# Interface changes in a nanobody against ribosomal protein L38e

The target is 50S ribosomal protein L38e from a Candidatus Bathyarchaeota archaeon: MLLVSGTCKITRTYYLAPVQMRRLEIYGMPKQVFDTEEFLALAEDAISCIIKKNDGQTKLKLRTNRYLYTIVMDSAEAKTVLGKIQCPTEEI

The starting binder is a 114-residue nanobody (VHH): DVQLQESGGGLVQAGGSLRLSCAASGSILSMYLAGWWRQAPGKEREFVARIRGGTTTRLADSVKGRFTISIDSAENTLALQMNRLKPEDTAVYYCFANSDDQYWGQGTQVTVSS

Co-folded model of the target and the binder:
């Protein structure tokens, strides 16, 4: 368990254009997912999925109406998972 | 590679019906997922309906009870029956299918006038 960026002090961004800025700040904080079946369930409501491949591992980022979810898995497993999601995907 | 082509879009009065079809160059029944997304002007693309394994359907809440998704195996097409159309249903409708990769059609315009 590590103390990472995204701690409580970031949540205090209530400045100019507060509704839009507040929504963007909340949305920008990713939630890490470790279970593939949980990820697939979240993907049922996803708007889009970003794919980033690094050295045989793949990070998938699901954008939903409220949160950004991330999962890291082997690239072979990622290929299988990507065939099961219904949202648009984009590889970066 | 699979090619997808939508048809059946057009202009219809509110309360009317349209049936969209998506023809596939490969077997639509062999796809893990097939379905429809739509995009209205100035909005992000939104989910409409999908069918998994040719049998298990899910529809967006905004279209439940009005839209039906189905596969016509004889014609090798994915269909979206749209009833009781509302002006809010106006959008470009995109067919998609997943197998070894994700495939998308070019889209068909649906316009619902009041």
């Amino acid at each position: 368990m590590l103390l990472v960026s995204g701690t409580c002090k970031i949540t205090r961004t209530y400045y100019l254009a507060p509704v839009q800025m507040r929504r963007l700040e909340i949305y920008g904080m990713p939630k890490q997912v470790f279970d593939t079946e949980e990820f697939l369930a979240l993907a049922e409501d996803a708007i889009s999925c970003i794919i980033k491949k690094n050295d045989g591992q793949t990070k998938l980022k699901l954008r939903t109406n409220r949160y950004l979810y991330t999962i890291v898995m082997d690239s072979a497993e990622a290929k299988t998972v990507l065939g099961k999601i219904q949202c648009p995907t984009e590889e970066i | 590679d699979v090619q997808l082509q939508e048809s059946g879009g057009g202009l219809v009065q509110a309360g009317g019906s349209l049936r969209l079809s998506c023809a596939a160059s490969g077997s639509i029944l062999s796809m893990y997922l097939a379905g429809w997304w739509r995009q209205a002007p100035g909005k992000e693309r939104e989910f409409v309906a999908r069918i998994r394994g040719g049998t298990t359907t899910r529809l967006a809440d905004s279209v439940k009870g009005r839209f039906t998704i189905s596969i016509d195996s004889a014609e090798n097409t994915l269909a979206l029956q749209m009833n009781r159309l509302k002006p809010e249903d106006t959008a470009v409708y995109y067919c998609f299918a997943n197998s070894d990769d994700q495939y998308w059609g070019q889209g068909t315009q649906v316009t619902v006038s009041s």

The target site combines acidic, helical Glu44 and Asp45 with a segment, Leu82 to Thr89, that passes from helix through loop into strand. Ile47 and Arg63 complete it. The binder's CDR2 faces the acidic pair, while CDR1, CDR3 and several framework aromatics line the segment.

All structures and effects described here are computational predictions, assessed at the interface rather than measured. Numbering is sequential along each chain and follows no antibody scheme. Each round changes the best binder so far, called the reference.

## CDR3 and the neighbouring loops

Round 1 makes Ser99→Thr in CDR3, where the serine only grazes target Gly83. If this change goes ahead, the reference is predicted to remain by far the better binder. The variant has no reliable bound pose. A branched side chain may disturb the loop, but so faint a contact does not explain the size of the loss.

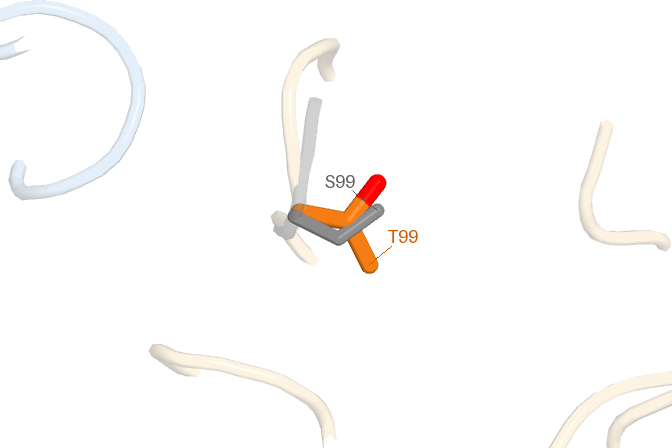
Ser99→Thr on the earlier pose, with the old side chain gray and the new one orange; target residues, blue in close-ups, are too distant to appear. In every panel, a dashed line is a polar contact in that particular model; a bond that most other predictions lack is treated as absent in the text.

Round 2 combines Tyr32→Pro/Arg58→Ile. Tyr32 in CDR1 rests against target Lys84. Arg58 in CDR2 forms salt bridges with target Glu44 and Asp45, lying against the former and hydrogen-bonding to its backbone. Applied to this binder, the pair yields much looser predicted binding. No dependable pose emerges, and either the lost charge or proline's backbone constraint could be responsible.

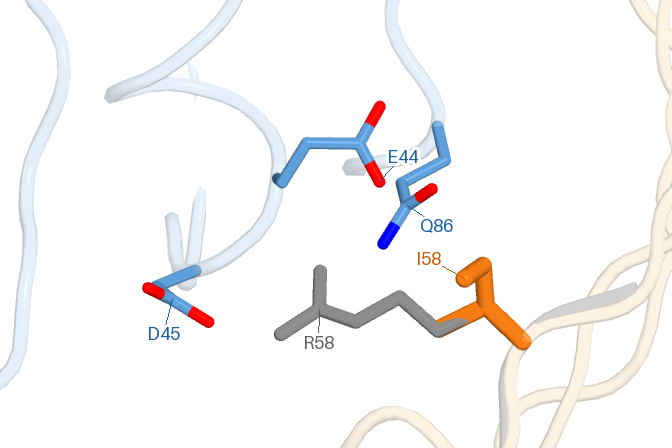
Arg58→Ile on the earlier pose, with target Glu44, Asp45 and Gln86.

Round 3 makes Leu33→Phe in CDR1, where the leucine nestles against target Lys84, Ile85 and Gln86. What this produces is far weaker predicted binding. The variant cannot be placed with confidence, perhaps because the ring is too bulky for the space leucine fills.

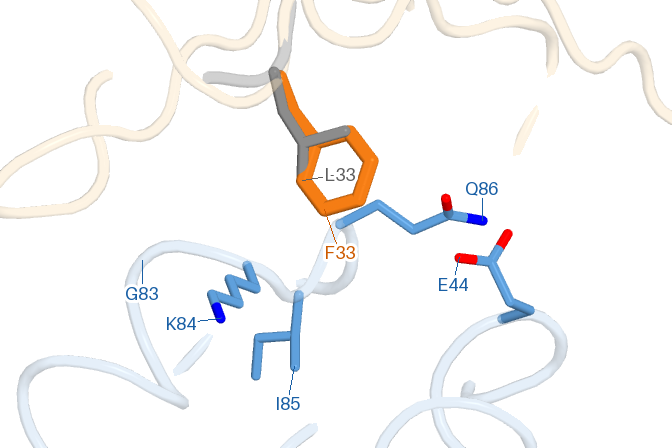
Leu33→Phe on the earlier pose, with target Glu44 and Gly83 through Gln86.

Round 4 combines Thr55→Gly/Asp100→Gly. Thr55 in CDR2 has no persistent target contact, and Asp100 in CDR3 only brushes target Lys79. With both changes made, the reference is predicted to be outperformed, and the variant replaces it.

Gly55 makes no steady contact and Gly100 just reaches target Gly83, but other positions gain. Binder Tyr32 now lies against target Gly83, while binder Arg52 and Asn98 add hydrogen bonds to the target backbone at Lys84 and Leu82, respectively. The glycines may let the loops settle closer, although neither can be credited alone.

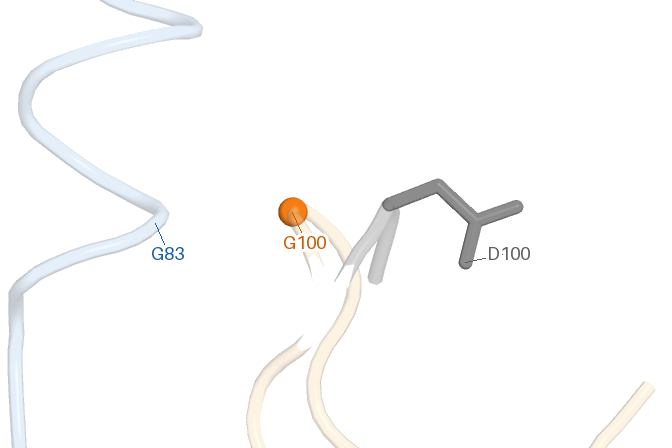
Asp100→Gly beside target Gly83, with the old binder laid onto the new pose.

## The acidic patch and the adjoining backbone

Round 5 makes Arg58→Asn, replacing the side chain that bridges target Glu44 and Asp45. The change yields a much looser binder in the prediction, with no trustworthy pose. Asparagine is polar but short and neutral, which suggests that this position needs arginine's reach, its charge or both.

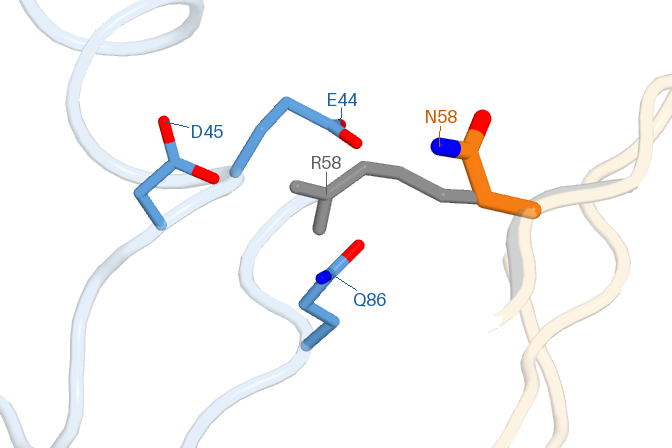
Arg58→Asn on the earlier pose, with target Glu44, Asp45 and Gln86.

Round 6 combines Arg52→Asp/Phe96→Tyr. Arg52 in CDR2 pairs with target Glu44 and hydrogen-bonds to the backbone of target Lys84, while Phe96 in CDR3 leans on target Gln86. The computed result is far weaker binding. The pose shifts, Asp52 holds no steady contact, and binder Trp37 leaves target Ile47. Tyr96 still meets target Gln86, so the charge reversal is the likelier cause, though it is not isolated here.

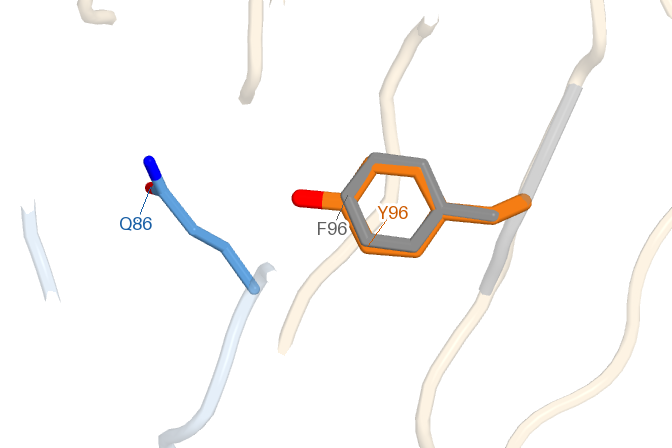
Phe96→Tyr beside target Gln86, with the old binder laid onto the new pose.

Round 7 makes Asn98→Pro in CDR3. The asparagine hydrogen-bonds to the target backbone at Leu82 and Ile85 and sits against Gly83 between them. If proline takes its place, the reference is expected to bind far better than the variant. No reliable pose is found. Proline cannot donate hydrogen bonds and restricts the loop, so it probably suits this exposed backbone poorly.

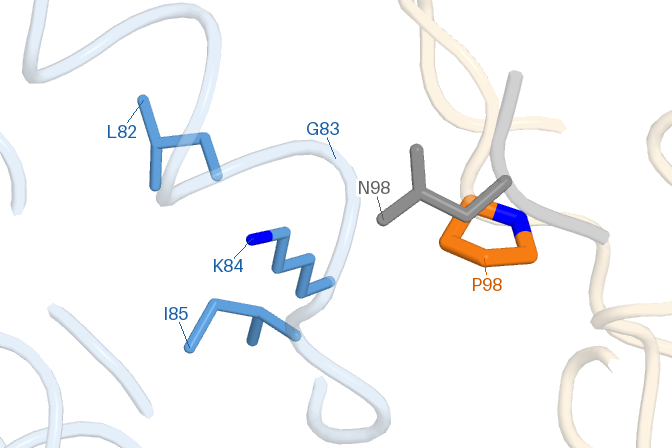
Asn98→Pro on the earlier pose, with target Leu82, Gly83, Lys84 and Ile85.

Round 8 combines Tyr32→Pro/Arg50→Gln. Tyr32 touches target Gly83, while Arg50 in CDR2 forms a salt bridge with target Glu44 and both hydrogen-bonds to and lies along target Gln86. Together the changes yield a much looser modelled binder.

In a shifted pose, Pro32 has no lasting contact and Gln50 keeps only the packing against target Gln86. Binder Leu33 loses target Lys84, although binder Gln102 gains a hydrogen bond to target Thr89. The missing salt bridge and a distorted CDR1 may both contribute.

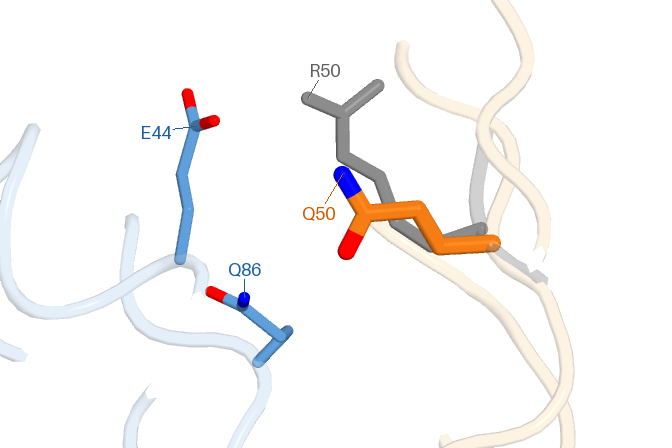
Arg50→Gln with target Glu44 and Gln86.

Round 9 combines Leu33→Tyr/Arg52→Thr. Leu33 rests on target Lys84 and Gln86, and Arg52 engages target Glu44 and the Lys84 backbone. What the pair produces is far weaker predicted binding, without a well-defined pose. Crowding by an aromatic ring at position 33 would agree with round 3, but the loss of the arginine may also matter.

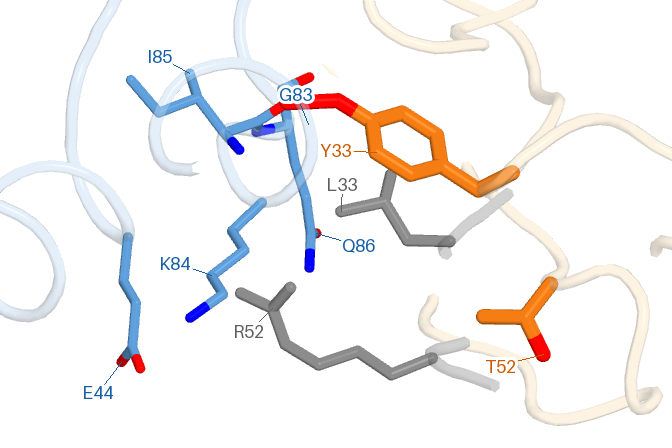
Leu33→Tyr/Arg52→Thr with target Glu44 and Gly83 through Gln86.

## CDR2 and the surroundings of target Gln86

Round 10 makes Gly53→Arg at a CDR2 position with no steady target contact. If this change goes ahead, the reference is predicted to be surpassed, so Arg53 is carried forward. The arginine has no steady partner either, and the contacts do not explain the gain. Longer-range attraction to the acidic patch or a less flexible loop are possibilities.

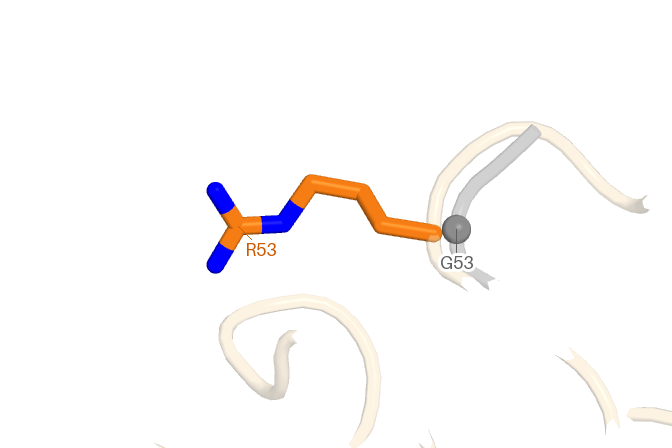
Gly53→Arg, with no target residue near enough to be drawn.

Round 11 makes Arg50→Ser, replacing a side chain that engages both target Glu44 and Gln86. Applied to the new reference, it yields a looser predicted binder. Ser50 still hydrogen-bonds to target Gln86 but supplies neither the packing nor the salt bridge. The hydrogen bond alone appears to replace only part of what arginine provides.

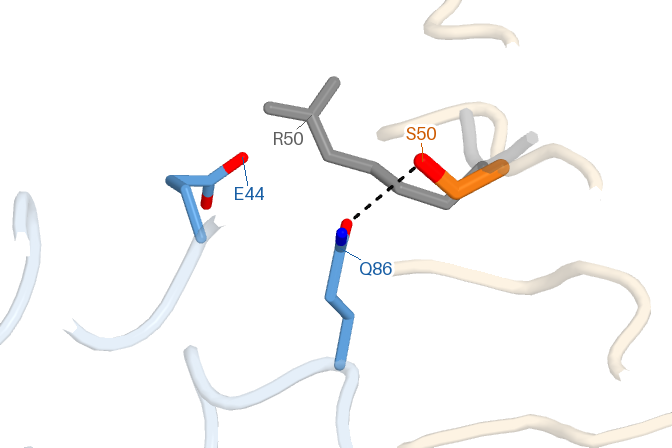
Arg50→Ser with target Glu44 and Gln86.

Round 12 combines Phe96→Asp/Gln102→Arg in CDR3. Phe96 lies against target Gln86. Gln102 hydrogen-bonds to the target backbone at Cys87 and Thr89 and rests on target Pro88 and Thr89. The pair produces weaker computed binding.

The binder adopts a different pose, in which Asp96 grazes target Gln57 while Arg102 lies against that residue and hydrogen-bonds to the target backbone at Asn54 and Asp55. These contacts apparently do not make up for the original ones, and the two changes cannot be separated here.

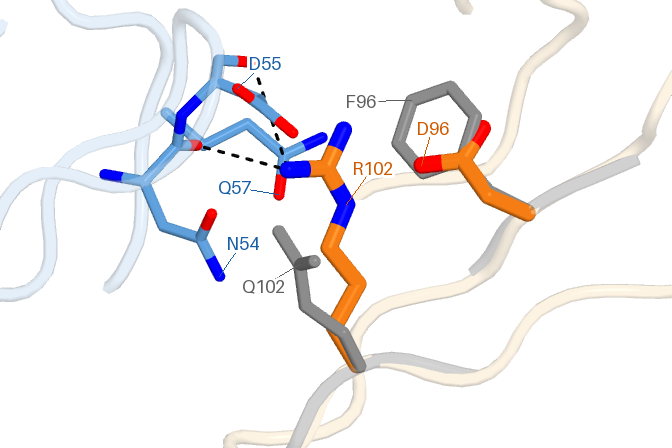
Phe96→Asp/Gln102→Arg with target Asn54, Asp55 and Gln57, the old binder laid onto the new pose.

Round 13 makes Arg52→Glu, at the residue linking target Glu44 and the Lys84 backbone. With glutamate in place, the reference is predicted to stay much the better binder. Glu52 finds no steady partner, and binder Leu33 loses its contact with target Gln86. Repulsion from target Glu44 probably adds to the cost of the lost bonds, as it may for aspartate in round 6.

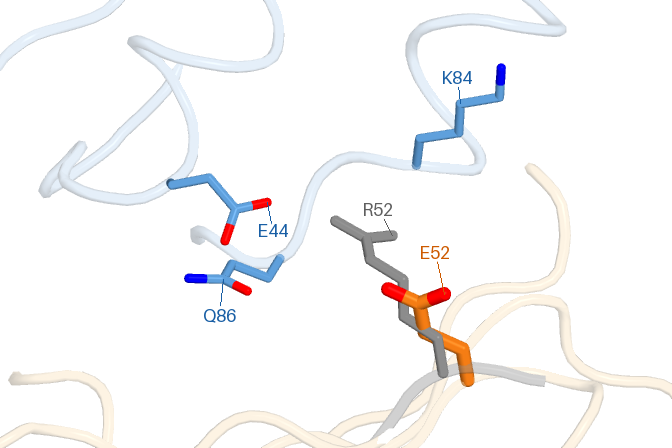
Arg52→Glu with target Glu44, Lys84 and Gln86.

## Contacts along target Gly83 to Gln86

Round 14 makes Tyr32→Asn, where the tyrosine rests against target Gly83. Applied to this binder, the change yields tighter predicted binding, and the variant becomes the reference. Asn32 keeps the packing and adds a hydrogen bond to the backbone of target Gly83, although binder Gln102 slips off target Pro88. Glycine leaves its backbone accessible, which likely suits a short amide.

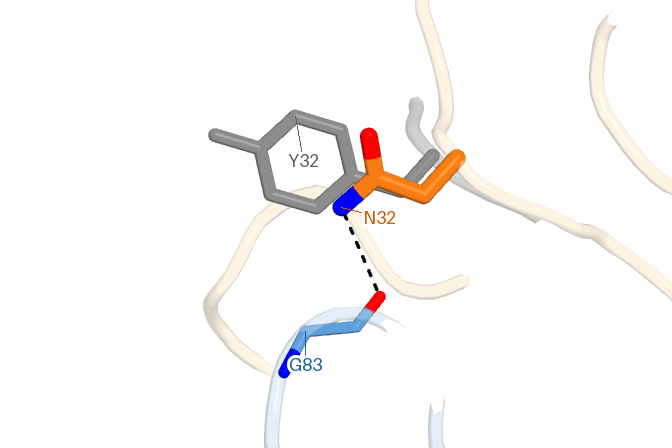
Tyr32→Asn with target Gly83.

Round 15 makes Arg52→Ile, again replacing the partner of target Glu44 and the Lys84 backbone. What this produces is weaker predicted binding. Ile52 has no lasting target contact, while binder Gln102 regains target Pro88. The loss is milder than with glutamate, consistent with a neutral residue giving up arginine's bonds without adding repulsion.

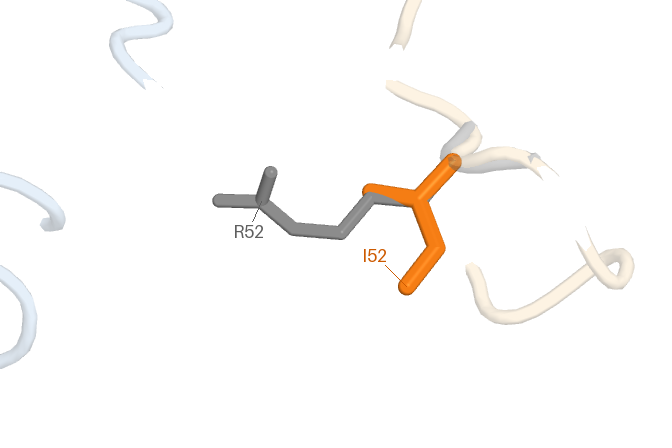
Arg52→Ile, with the old binder laid onto the new pose and no target residue near enough to be drawn.

Round 16 combines Asn32→Gly/Gly100→Arg. Asn32 touches and hydrogen-bonds to target Gly83, which binder Gly100 only skims. If both changes go ahead, the reference is expected to remain far stronger. The variant has no dependable pose. The lost amide, a bulky arginine near the target helix, or both could account for this.

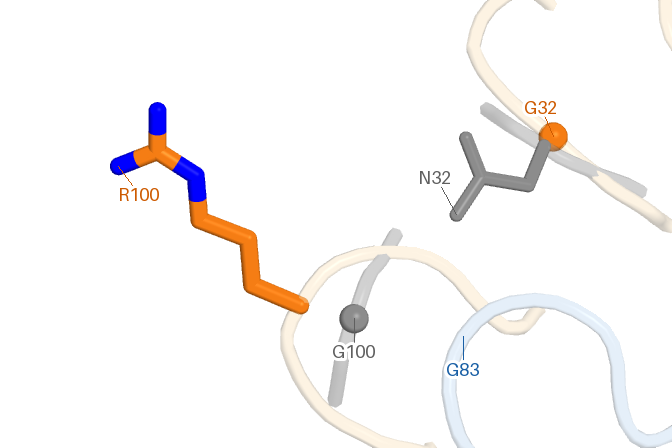
Asn32→Gly/Gly100→Arg on the earlier pose, with target Gly83.

Round 17 makes Phe96→Asp alone, replacing the ring that lies against target Gln86. The change yields a far looser predicted binder that cannot be placed reliably. A small charged group probably fits poorly among the aromatics around target Gln86. The milder loss in round 12 may reflect the alternative pose seen with binder Arg102, although the references differ.

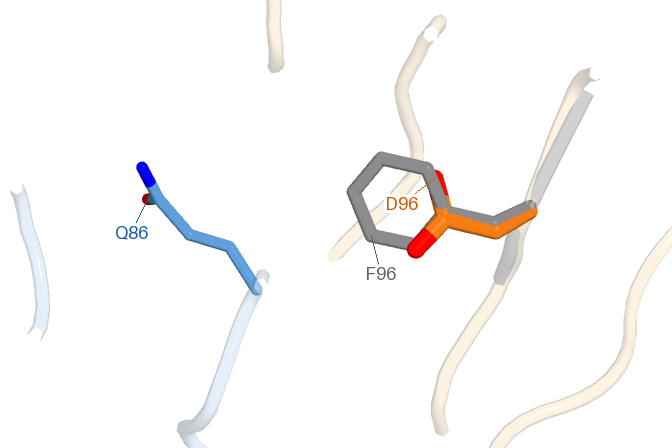
Phe96→Asp on the earlier pose, with target Gln86.

## The whole interface

The best design is the one from round 14, carrying Tyr32→Asn/Gly53→Arg/Thr55→Gly/Asp100→Gly. It is predicted to bind far better than the starting nanobody, and its interface is modelled with confidence.

Its sequence is: DVQLQESGGGLVQAGGSLRLSCAASGSILSMNLAGWWRQAPGKEREFVARIRRGGTTRLADSVKGRFTISIDSAENTLALQMNRLKPEDTAVYYCFANSGDQYWGQGTQVTVSS

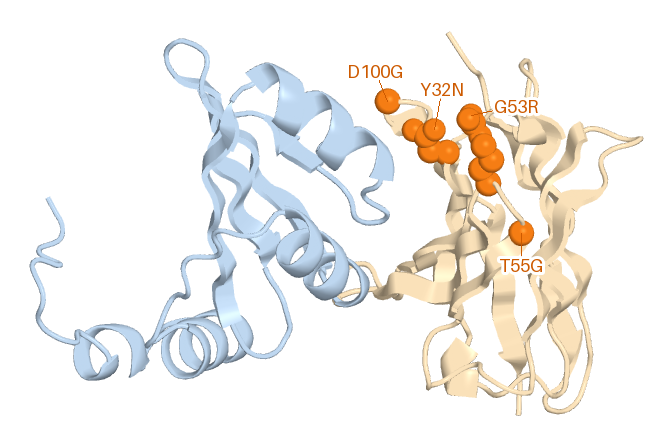
The final complex, with the target pale blue, the binder pale orange and the side chains that differ from the start as orange spheres.

Opposite target Glu44 and Asp45, the predictions favor long, positive side chains. Binder Arg50, Arg52 and Arg58 all form salt bridges there, and replacing any one weakens computed binding. Binder Arg53 is also favored, despite having no steady contact.

Along the target backbone from Leu82 to Thr89, they favor hydrogen-bonding amides: binder Asn32, Asn98 and Gln102, though the last is never changed alone. Around target Gln86, they favor nonpolar packing from binder Leu33 and Phe96. Glycines at binder positions 55 and 100 are favored as a pair. The framework also contributes contacts, which no round tests: binder Trp37, Arg45, Phe47 and Trp104 cover target Gln86 to Pro88, and the binder's own Glu44 pairs with target Arg63.

In the binder, the predictions argue against acidic residues at positions 52 and 96, an aromatic ring at 33, proline at 98 and threonine at 99. Proline or glycine at 32 and arginine at 100 are also suspect, although each appears only alongside another change.